A helical minibinder against a RidA family protein

The target is a RidA family protein from a Dehalococcoidia bacterium, and the chain shown may be one domain of it.

Target sequence: MAREYIDVLRLPESMPWHYSQAVKVGNTVYVAGQVGAGEGSIEAQTQKAYESVVDVLAKAGATMDHVVRETVYLADRSKLPEVAKIRETFYGERFPASTAVFSGSGDGYDIEVEVTAVIDE

Starting binder, 89 residues: SREEIAEIIREMLEEAEEYEEEEDDEEAEELFSEFMADKFEELMDAAEELEGEDSEAAFELIFMIMRGFASNLSNFLSALRAASRRLSR

The two are predicted to dock like this:
């Protein structure tokens, strides 16, 4: 199957860590972890992270309804209820296979969301 | 130096705010990407010239900005503003 590499803005060659925003293989879309930039509340960061997921999926011809697998990286476990409340507005009644991992982001972000989507023909 | 990094970030923020007004122009996007490639290189060089914890803190800011850049313009602007505020402390 052909691979389609998806970027929003291509990282410069000088950067020490390169990655694609997504890679599409057939009807499967692997989306790199998305963050909510800035120092906002966990709610604001969660909203931005999921909005970024939506944007990247759209560039691949997918929507949140296509998401089948999700991993949420959350620095502070005690914030899970706030994250869940925002997350629910993005998925409707059916949710993907999901894992929450409680670890620091390492880059000054409190939440990161990575997903895999499968586009149904 | 810290002042040098702060100046580079300010230049990036000004350019990103201008680009926000021209986001749908392909020529503007190419110039923006070239500008930012040069600035990221300058940031990396400046961070390497620092020592110990100062260098580590500078690289943390650079990676935060990188993640925003790769994500989308809104996240990039937010990351630049956050970095600028941290350097003003």
């Amino acid at each position: 199957m052909a691979r389609e590499y998806i970027d929003v803005l291509r990282l410069p060659e000088s950067m020490p860590w390169h990655y694609s925003q997504a890679v599409k293989v057939g009807n499967t879309v692997y989306v790199a972890g998305q963050v909510g930039a800035g120092e906002g509340s966990i709610e604001a960061q969660t909203q931005k992270a999921y909005e970024s997921v939506v944007d990247v999926l759209a560039k691949a011809g997918a929507t949140m309804d296509h998401v089948v697998r999700e991993t949420v990286y959350l620095a502070d476990r005690s914030k899970l209820p706030e994250v869940a409340k925002i997350r629910e507005t993005f998925y409707g009644e059916r949710f993907p296979a999901s894992t929450a991992v409680f670890s620091g982001s390492g880059d000054g972000y409190d939440i990161e969301v990575e997903v895999t989507a499968v586009i149904d023909e | 130096s810290r002042e040098e990094i702060a100046e580079i970030i300010r230049e990036m923020l000004e350019e990103a705010e201008e680009y926000e007004e021209e986001e749908d122009d392909e020529e503007a996007e190419e110039l923006f990407s070239e500008f930012m490639a040069d600035k990221f290189e300058e940031l990396m060089d400046a961070a390497e010239e620092l020592e110990g914890e100062d260098s580590e803190a500078a690289f943390e800011l650079i990676f935060m900005i990188m993640r925003g850049f790769a994500s989308n313009l809104s996240n990039f602007l937010s990351a630049l503003r956050a970095a600028s505020r941290r350097l003003s402390r």

The starting design lies against a surface made largely of loops. From helices 2 and 3, the binder's Ala37, Phe40, Met44, Phe63, Met66 and Phe69 cover the target's stretch from Leu9 to Trp17. Binder Arg67 hydrogen-bonds to the target's Tyr19 and Gly33 backbone and forms salt bridges with its Asp107 and Glu112, while binder Ser71 hydrogen-bonds to target Ser52. On helix 4, Asn75 and Ser78 rest on the target's Ala37, and Arg86 pairs with its Glu39.

All structures and outcomes here are computed rather than measured, with effects on binding inferred from models of the complex and how their interfaces score. Each design is built on, and compared with, the best one so far, called the reference. Replacements always refer to the binder.

1. With S33A, S71I and N75E, predicted affinity increases. On helix 3, Ser71 gives up its hydrogen bond to the target's Ser52, and the isoleucine lies against target Val35, a natural pairing of branched nonpolar side chains. On helix 4, Asn75 rests on target Ala37, whereas the glutamate hydrogen-bonds to that residue's backbone and packs against the adjacent Gly36. Position 33, on helix 2, has no lasting contact in either form. The new packing and hydrogen bond plausibly outweigh what is lost, though no single replacement can be credited. All three pass into the reference.

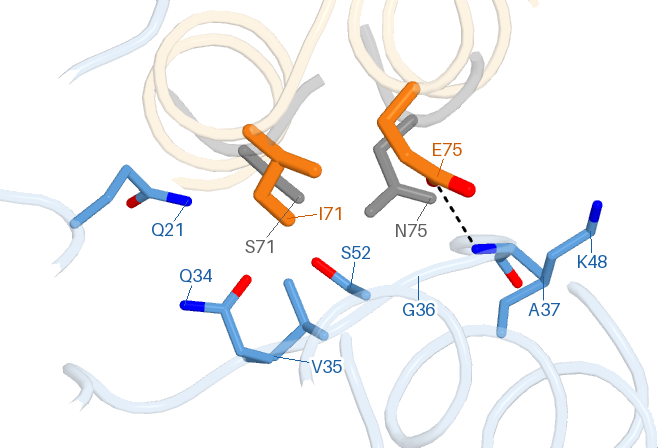
S71I and N75E near the target's Val35, Gly36, Ala37 and Ser52, with old side chains in gray, new ones in orange and target residues in blue. Only one of the repeated predictions is pictured each time, with dashes for its possible hydrogen bonds; the text goes by what most predictions agree on, which may be fewer bonds.

2. The design carrying R67N and I71H, both on helix 3, scores far below the reference. No reliable model of the complex emerges, so only the old contacts can be examined. Arg67 bonds to the target's Gly33 backbone, lies along its Val35 and Tyr109, and pairs with its Asp107 and Glu112. Asparagine has neither the reach nor the charge to do all this, and histidine puts a polar ring where Ile71 meets target Val35. Either change could be responsible, and neither is kept.

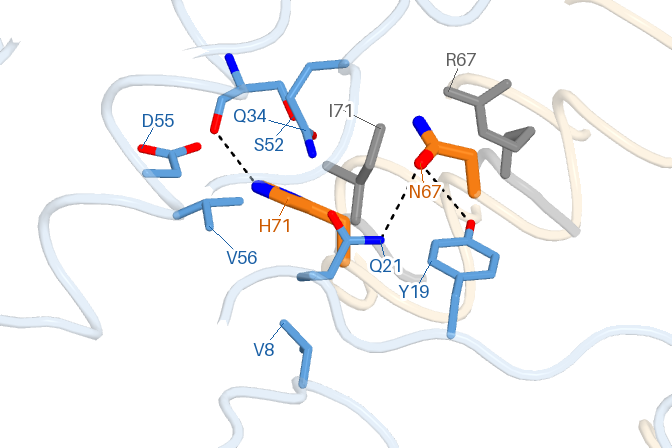
R67N and I71H, with the target's Tyr19, Gln21, Gln34 and Ser52.

3. Combining E41D and R86E is computed to be strongly unfavorable, and the binder's placement becomes uncertain. In the reference, Glu41 on helix 2 only grazes the target's Ser14, and Arg86 on helix 4 only brushes its Glu39 and Gly108. Such light contacts do not explain so large an effect. Reversing the charge beside target Glu39 may create repulsion, and aspartate suits a helix less well than glutamate. The reference is unchanged.

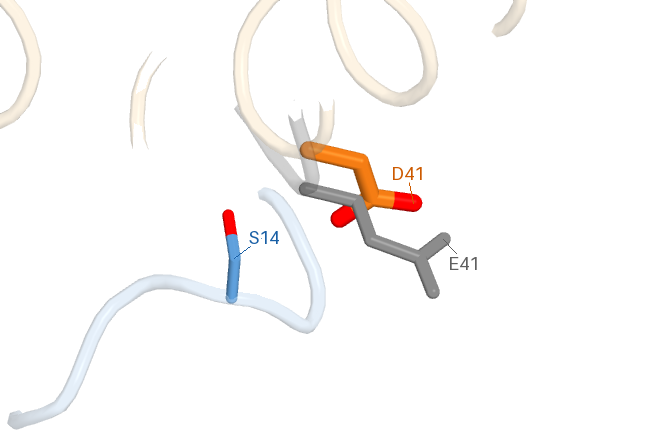
E41D beside the target's Ser14.

4. F69Y, on helix 3, scores above the reference. The phenylalanine touches the target's Leu9, while the tyrosine extends over Leu11, Pro12 and Met15 as well and hydrogen-bonds to the target's Arg10 backbone. Elsewhere, binder Ala33 comes to rest on target Arg10. Since this replacement is made alone, the gain belongs to it. The likely reason is that the ring suits the loop's nonpolar side chains, while the added hydroxyl finds a backbone partner that holds it in place. Tyr69 is carried forward.

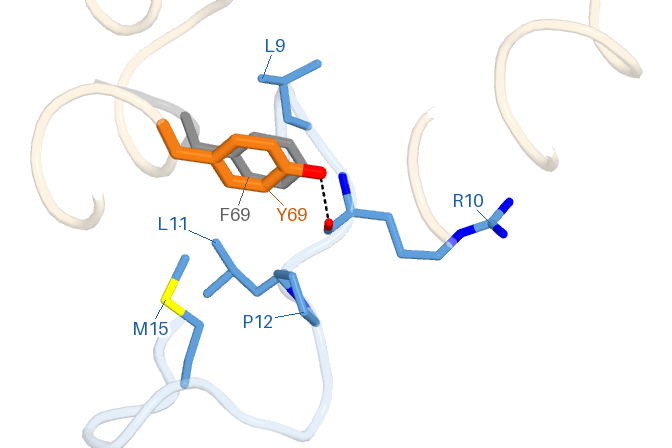
F69Y against the target's Leu9, Arg10, Leu11, Pro12 and Met15.

5. E29K and A37G, both on helix 2, together raise predicted affinity. Binder Ala37 packs against the target's Pro12, whereas the glycine makes a backbone hydrogen bond to target Ser14. Position 29 stays out of steady contact, but binder Glu26 and Glu30 now engage the target's Arg10. Glycine usually costs helix stability, yet removing the methyl group may let this helix settle closer to the loop. A contribution from Lys29 cannot be excluded, and both are adopted.

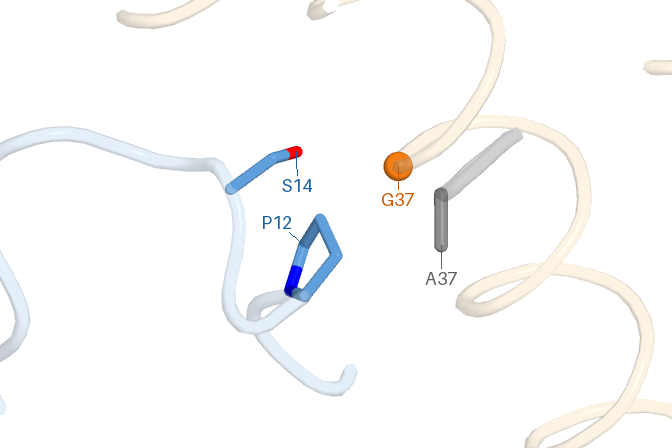
A37G beside the target's Pro12 and Ser14.

6. When A33S, R67G and E75R are combined, predicted affinity decreases sharply, and the model settles on no dependable arrangement. In the reference, Ala33 touches the target's Arg10, Arg67 ties its Gly33 backbone to its Glu112, and Glu75 hydrogen-bonds to its Tyr109 and the backbone of its Ala37 and Gly38. Glycine removes the whole side chain at 67, and arginine at 75 turns a hydrogen-bond acceptor into a donor. Both are plausible causes, but the three effects cannot be separated. The design is set aside.

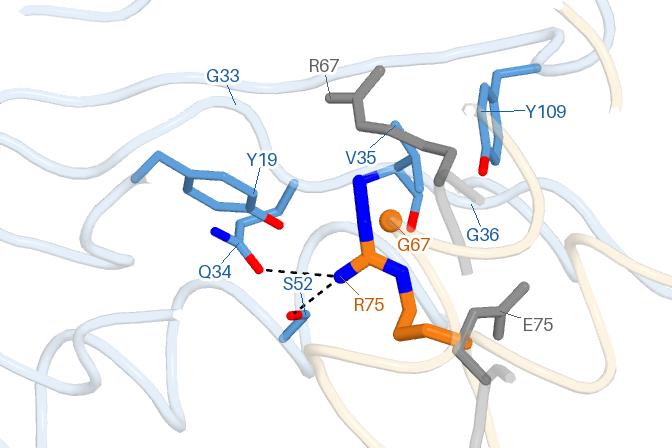
E75R and R67G, with the target's Tyr19, Gly33, Val35, Gly36 and Tyr109.

7. The pair E30Q and A70E scores far below the reference. On helix 2, Glu30 forms a salt bridge with the target's Arg10, while the neutral glutamine keeps no regular contact. On helix 3, Ala70 sits against target Tyr19, with its backbone bonded to target Gln21. The glutamate gains a hydrogen bond to Tyr19 and reaches target Leu11, but the Gln21 bond disappears. The lost ion pair, or a charge crowded into a partly nonpolar site, may cost more than the new bond returns. Neither replacement is retained.

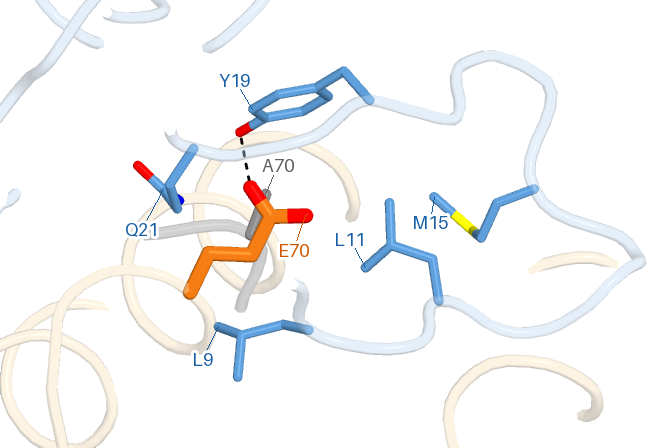
A70E among the target's Leu11, Met15, Tyr19 and Gln21.

8. I71S and E75N, which restore two starting residues, are computed to be highly unfavorable. Ile71 packs against the target's Gln34 and Val35, where serine makes only glancing contact. Asn75 still finds target backbone, at Val35 and Ala37, but lacks the glutamate's bonds to target Gly38 and Tyr109. Because binder Ala33 stays in place, the result supports the value of Ile71 and Glu75 as a pair, without dividing it between them. Both remain in the reference.

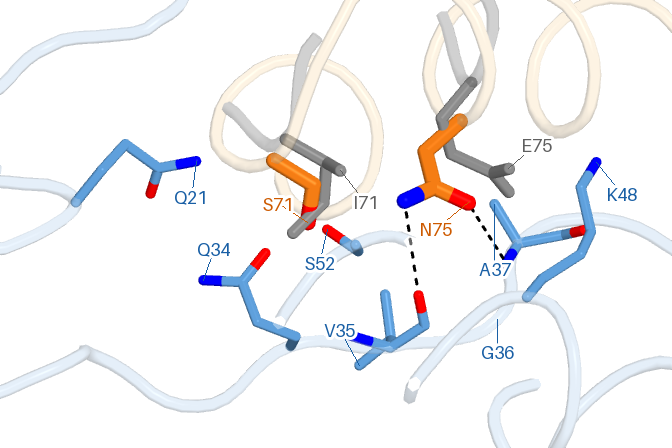
E75N and I71S near the target's Gln34, Val35, Gly36 and Ala37.

9. E75K on its own causes a large decrease in predicted affinity. The glutamate's bonds to the target's Ala37, Gly38 and Tyr109 give way to a lysine bond to its Val35 backbone. The whole binder shifts, and on its other flank Glu26 and Glu30 lose hold of target Arg10. A reasonable reading is that this loop offers backbone NH groups, which a carboxylate can accept hydrogen bonds from and a lysine cannot. Glu75 stays.

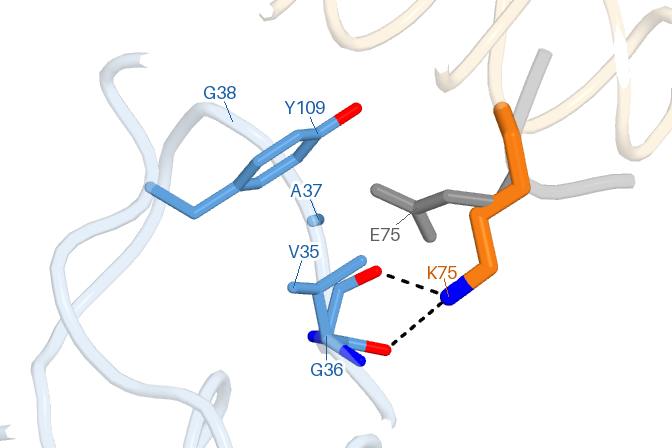
E75K beside the target's Val35, Gly36, Ala37, Gly38 and Tyr109.

10. With Y69M and N72E, the design falls far below the reference in score and cannot be placed on the target with confidence. Methionine lacks both the ring that covers the target's Leu9, Leu11, Pro12 and Met15 and the hydroxyl that reaches its Arg10 backbone. Asn72, in the loop after helix 3, only skims target Val8, Leu9 and Ser52. Losing the tyrosine is the more obvious explanation, although a new charge beside nonpolar residues could also matter. Both replacements are dropped.

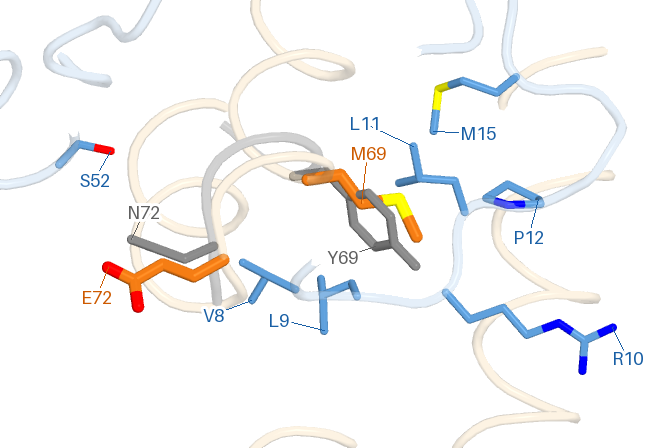
Y69M and N72E, with the target's Val8, Leu9, Arg10, Leu11, Pro12 and Met15.

11. E14R, on helix 1, is computed to be unfavorable. Neither side chain holds any contact with the target. Small rearrangements appear elsewhere, including loss of the bond between binder Glu75 and the target's Gly38 backbone, but the contacts offer no clear explanation. The binder keeps Glu14.

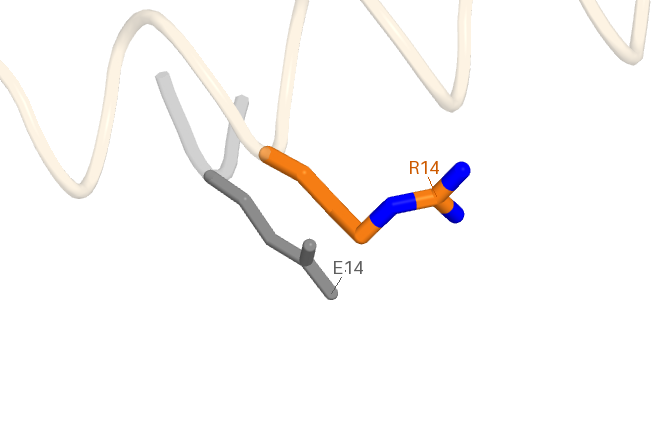
E14R, with no target residue close enough to be drawn.

12. Predicted affinity decreases steeply with E60L, on helix 3. Glutamate and leucine both lie against the target's Asp107, so the direct contact changes little. Farther along, binder Met64 loses touch with target Gly38 and Glu39, and binder Ile71 with target Gln34. A nonpolar side chain may hinder hydration of the aspartate or disturb the seating of the helix, though the size of the loss is hard to account for. Leucine is not kept.

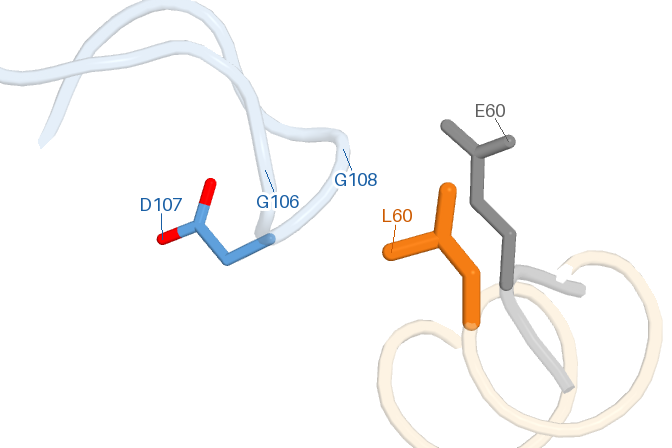
E60L beside the target's Gly106, Asp107 and Gly108.

13. The design with E21L and E60K scores above the reference. Position 21, on helix 1, has no steady target contact before or after. Lys60 only brushes the target's Asp107, so any benefit there probably comes from removing a like charge while staying polar, rather than from a salt bridge. The backbones of binder Met64 and Gly68 gain hydrogen bonds to target Tyr109, while binder Glu75 releases target Tyr109 and Gly38. The share due to Leu21 is unknown, and both replacements enter the reference.

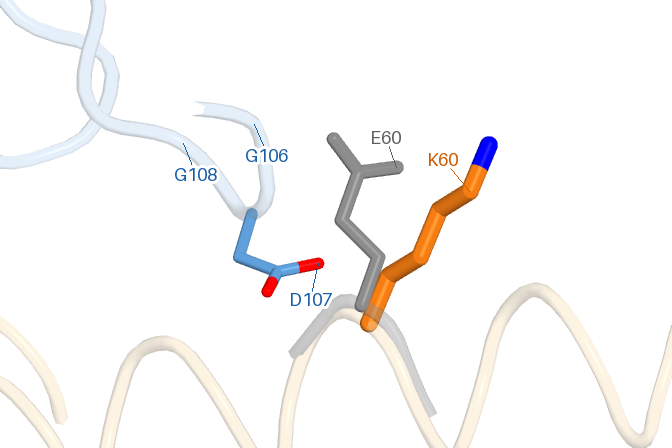
E60K beside the target's Gly106, Asp107 and Gly108.

14. E30W together with M64E proves strongly unfavorable in the computation. Tryptophan still lies against the target's Arg10 but cannot form the salt bridge made by Glu30. On helix 3, Met64 spans the target's Gly38, Glu39, Asp107 and Tyr109, whereas the glutamate touches only its Gly108 and Tyr109. Binder Arg86 also loses its pairing with target Glu39. An acid between two target acids is probably repelled, though the lost bridge at position 30 could matter as much. The reference stands.

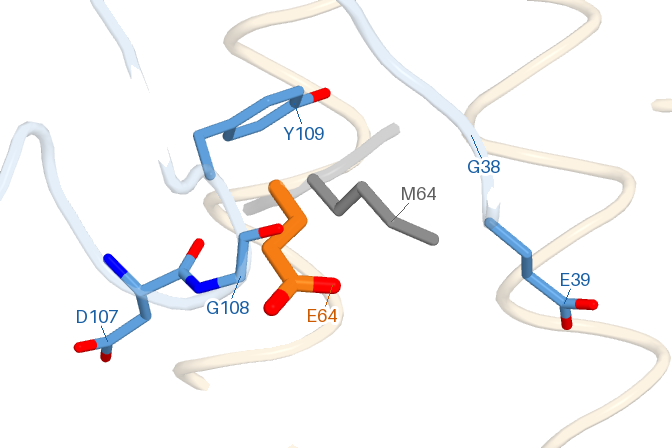
M64E among the target's Gly38, Glu39, Asp107, Gly108 and Tyr109.

15. R67K and E75R bring a large drop in predicted affinity, leaving no trustworthy model of the complex. Lysine keeps the charge at 67 but lacks the broad guanidinium group with which arginine engages the target's Tyr19, Gly33 backbone and Glu112 at once. Arginine at 75 is unlikely to reproduce the glutamate's bond to the target's Ala37 backbone. Since a positive residue at 75 is already very costly in design 9, this result cannot show whether Lys67 alone would be tolerated. Neither is adopted.

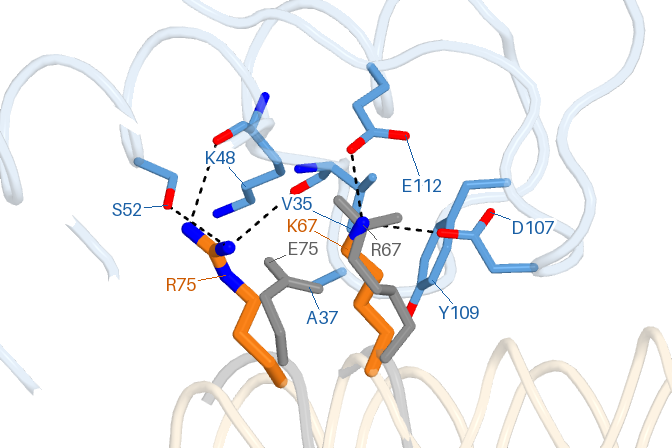
R67K and E75R, with the target's Val35, Ala37, Asp107, Tyr109 and Glu112.

16. F59M, on helix 3, leaves predicted affinity essentially unchanged. Neither residue is in steady contact with the target, which is consistent with little effect from exchanging one nonpolar side chain for another. The reference keeps Phe59.

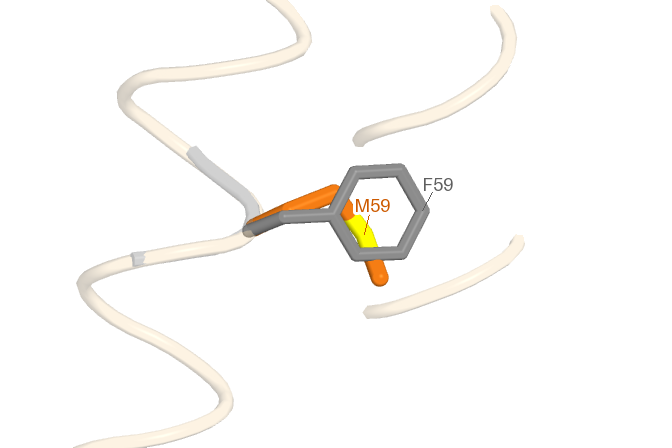
F59M, with no target residue near enough to be shown.

The best design overall is design 13, which scores far above the start and has a confidently predicted interface. It carries E21L, E29K, S33A, A37G, E60K, F69Y, S71I and N75E.

Final binder: SREEIAEIIREMLEEAEEYELEEDDEEAKELFAEFMGDKFEELMDAAEELEGEDSEAAFKLIFMIMRGYAINLSEFLSALRAASRRLSR

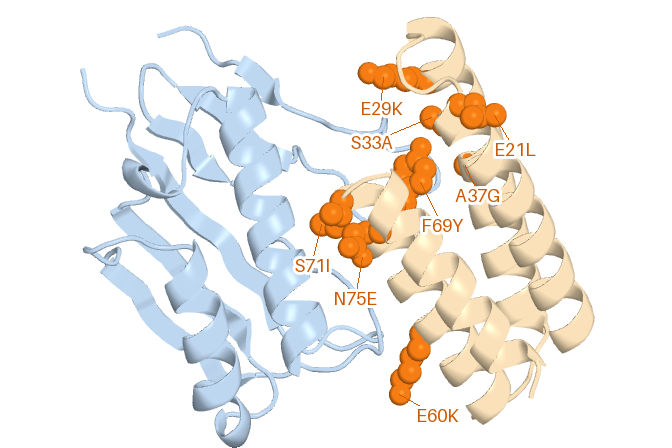
The whole final complex, with the target in pale blue, the binder in pale orange and the side chains that differ from the start as orange spheres.

The predictions favor a binder that grips the target's loops with helix 3 and supports that grip from both sides. The clearest preferences, each shown by a single replacement, are tyrosine at 69, covering the target's Leu9 to Met15 loop and bonding to its backbone, and glutamate at 75, facing the backbone around target Ala37. The favored design also has arginine at 67, reaching the target's Tyr19, Gly33 and Glu112, isoleucine at 71 against target Val35, and methionine at 64 over target Tyr109. Around these lie small residues at 33, 37 and 70, an acid at 30 for target Arg10, and basic residues at 60 and 86 near target Asp107 and Glu39. These latter choices rest on replacements made in groups and are less certain.

The predictions argue most directly against lysine at 75, leucine at 60 and, less strongly and without clear cause, arginine at 14. They also advise caution with acids at 64, 70 or 86, with polar residues at 71, and with any loss of Arg67, Tyr69 or the charge at 30.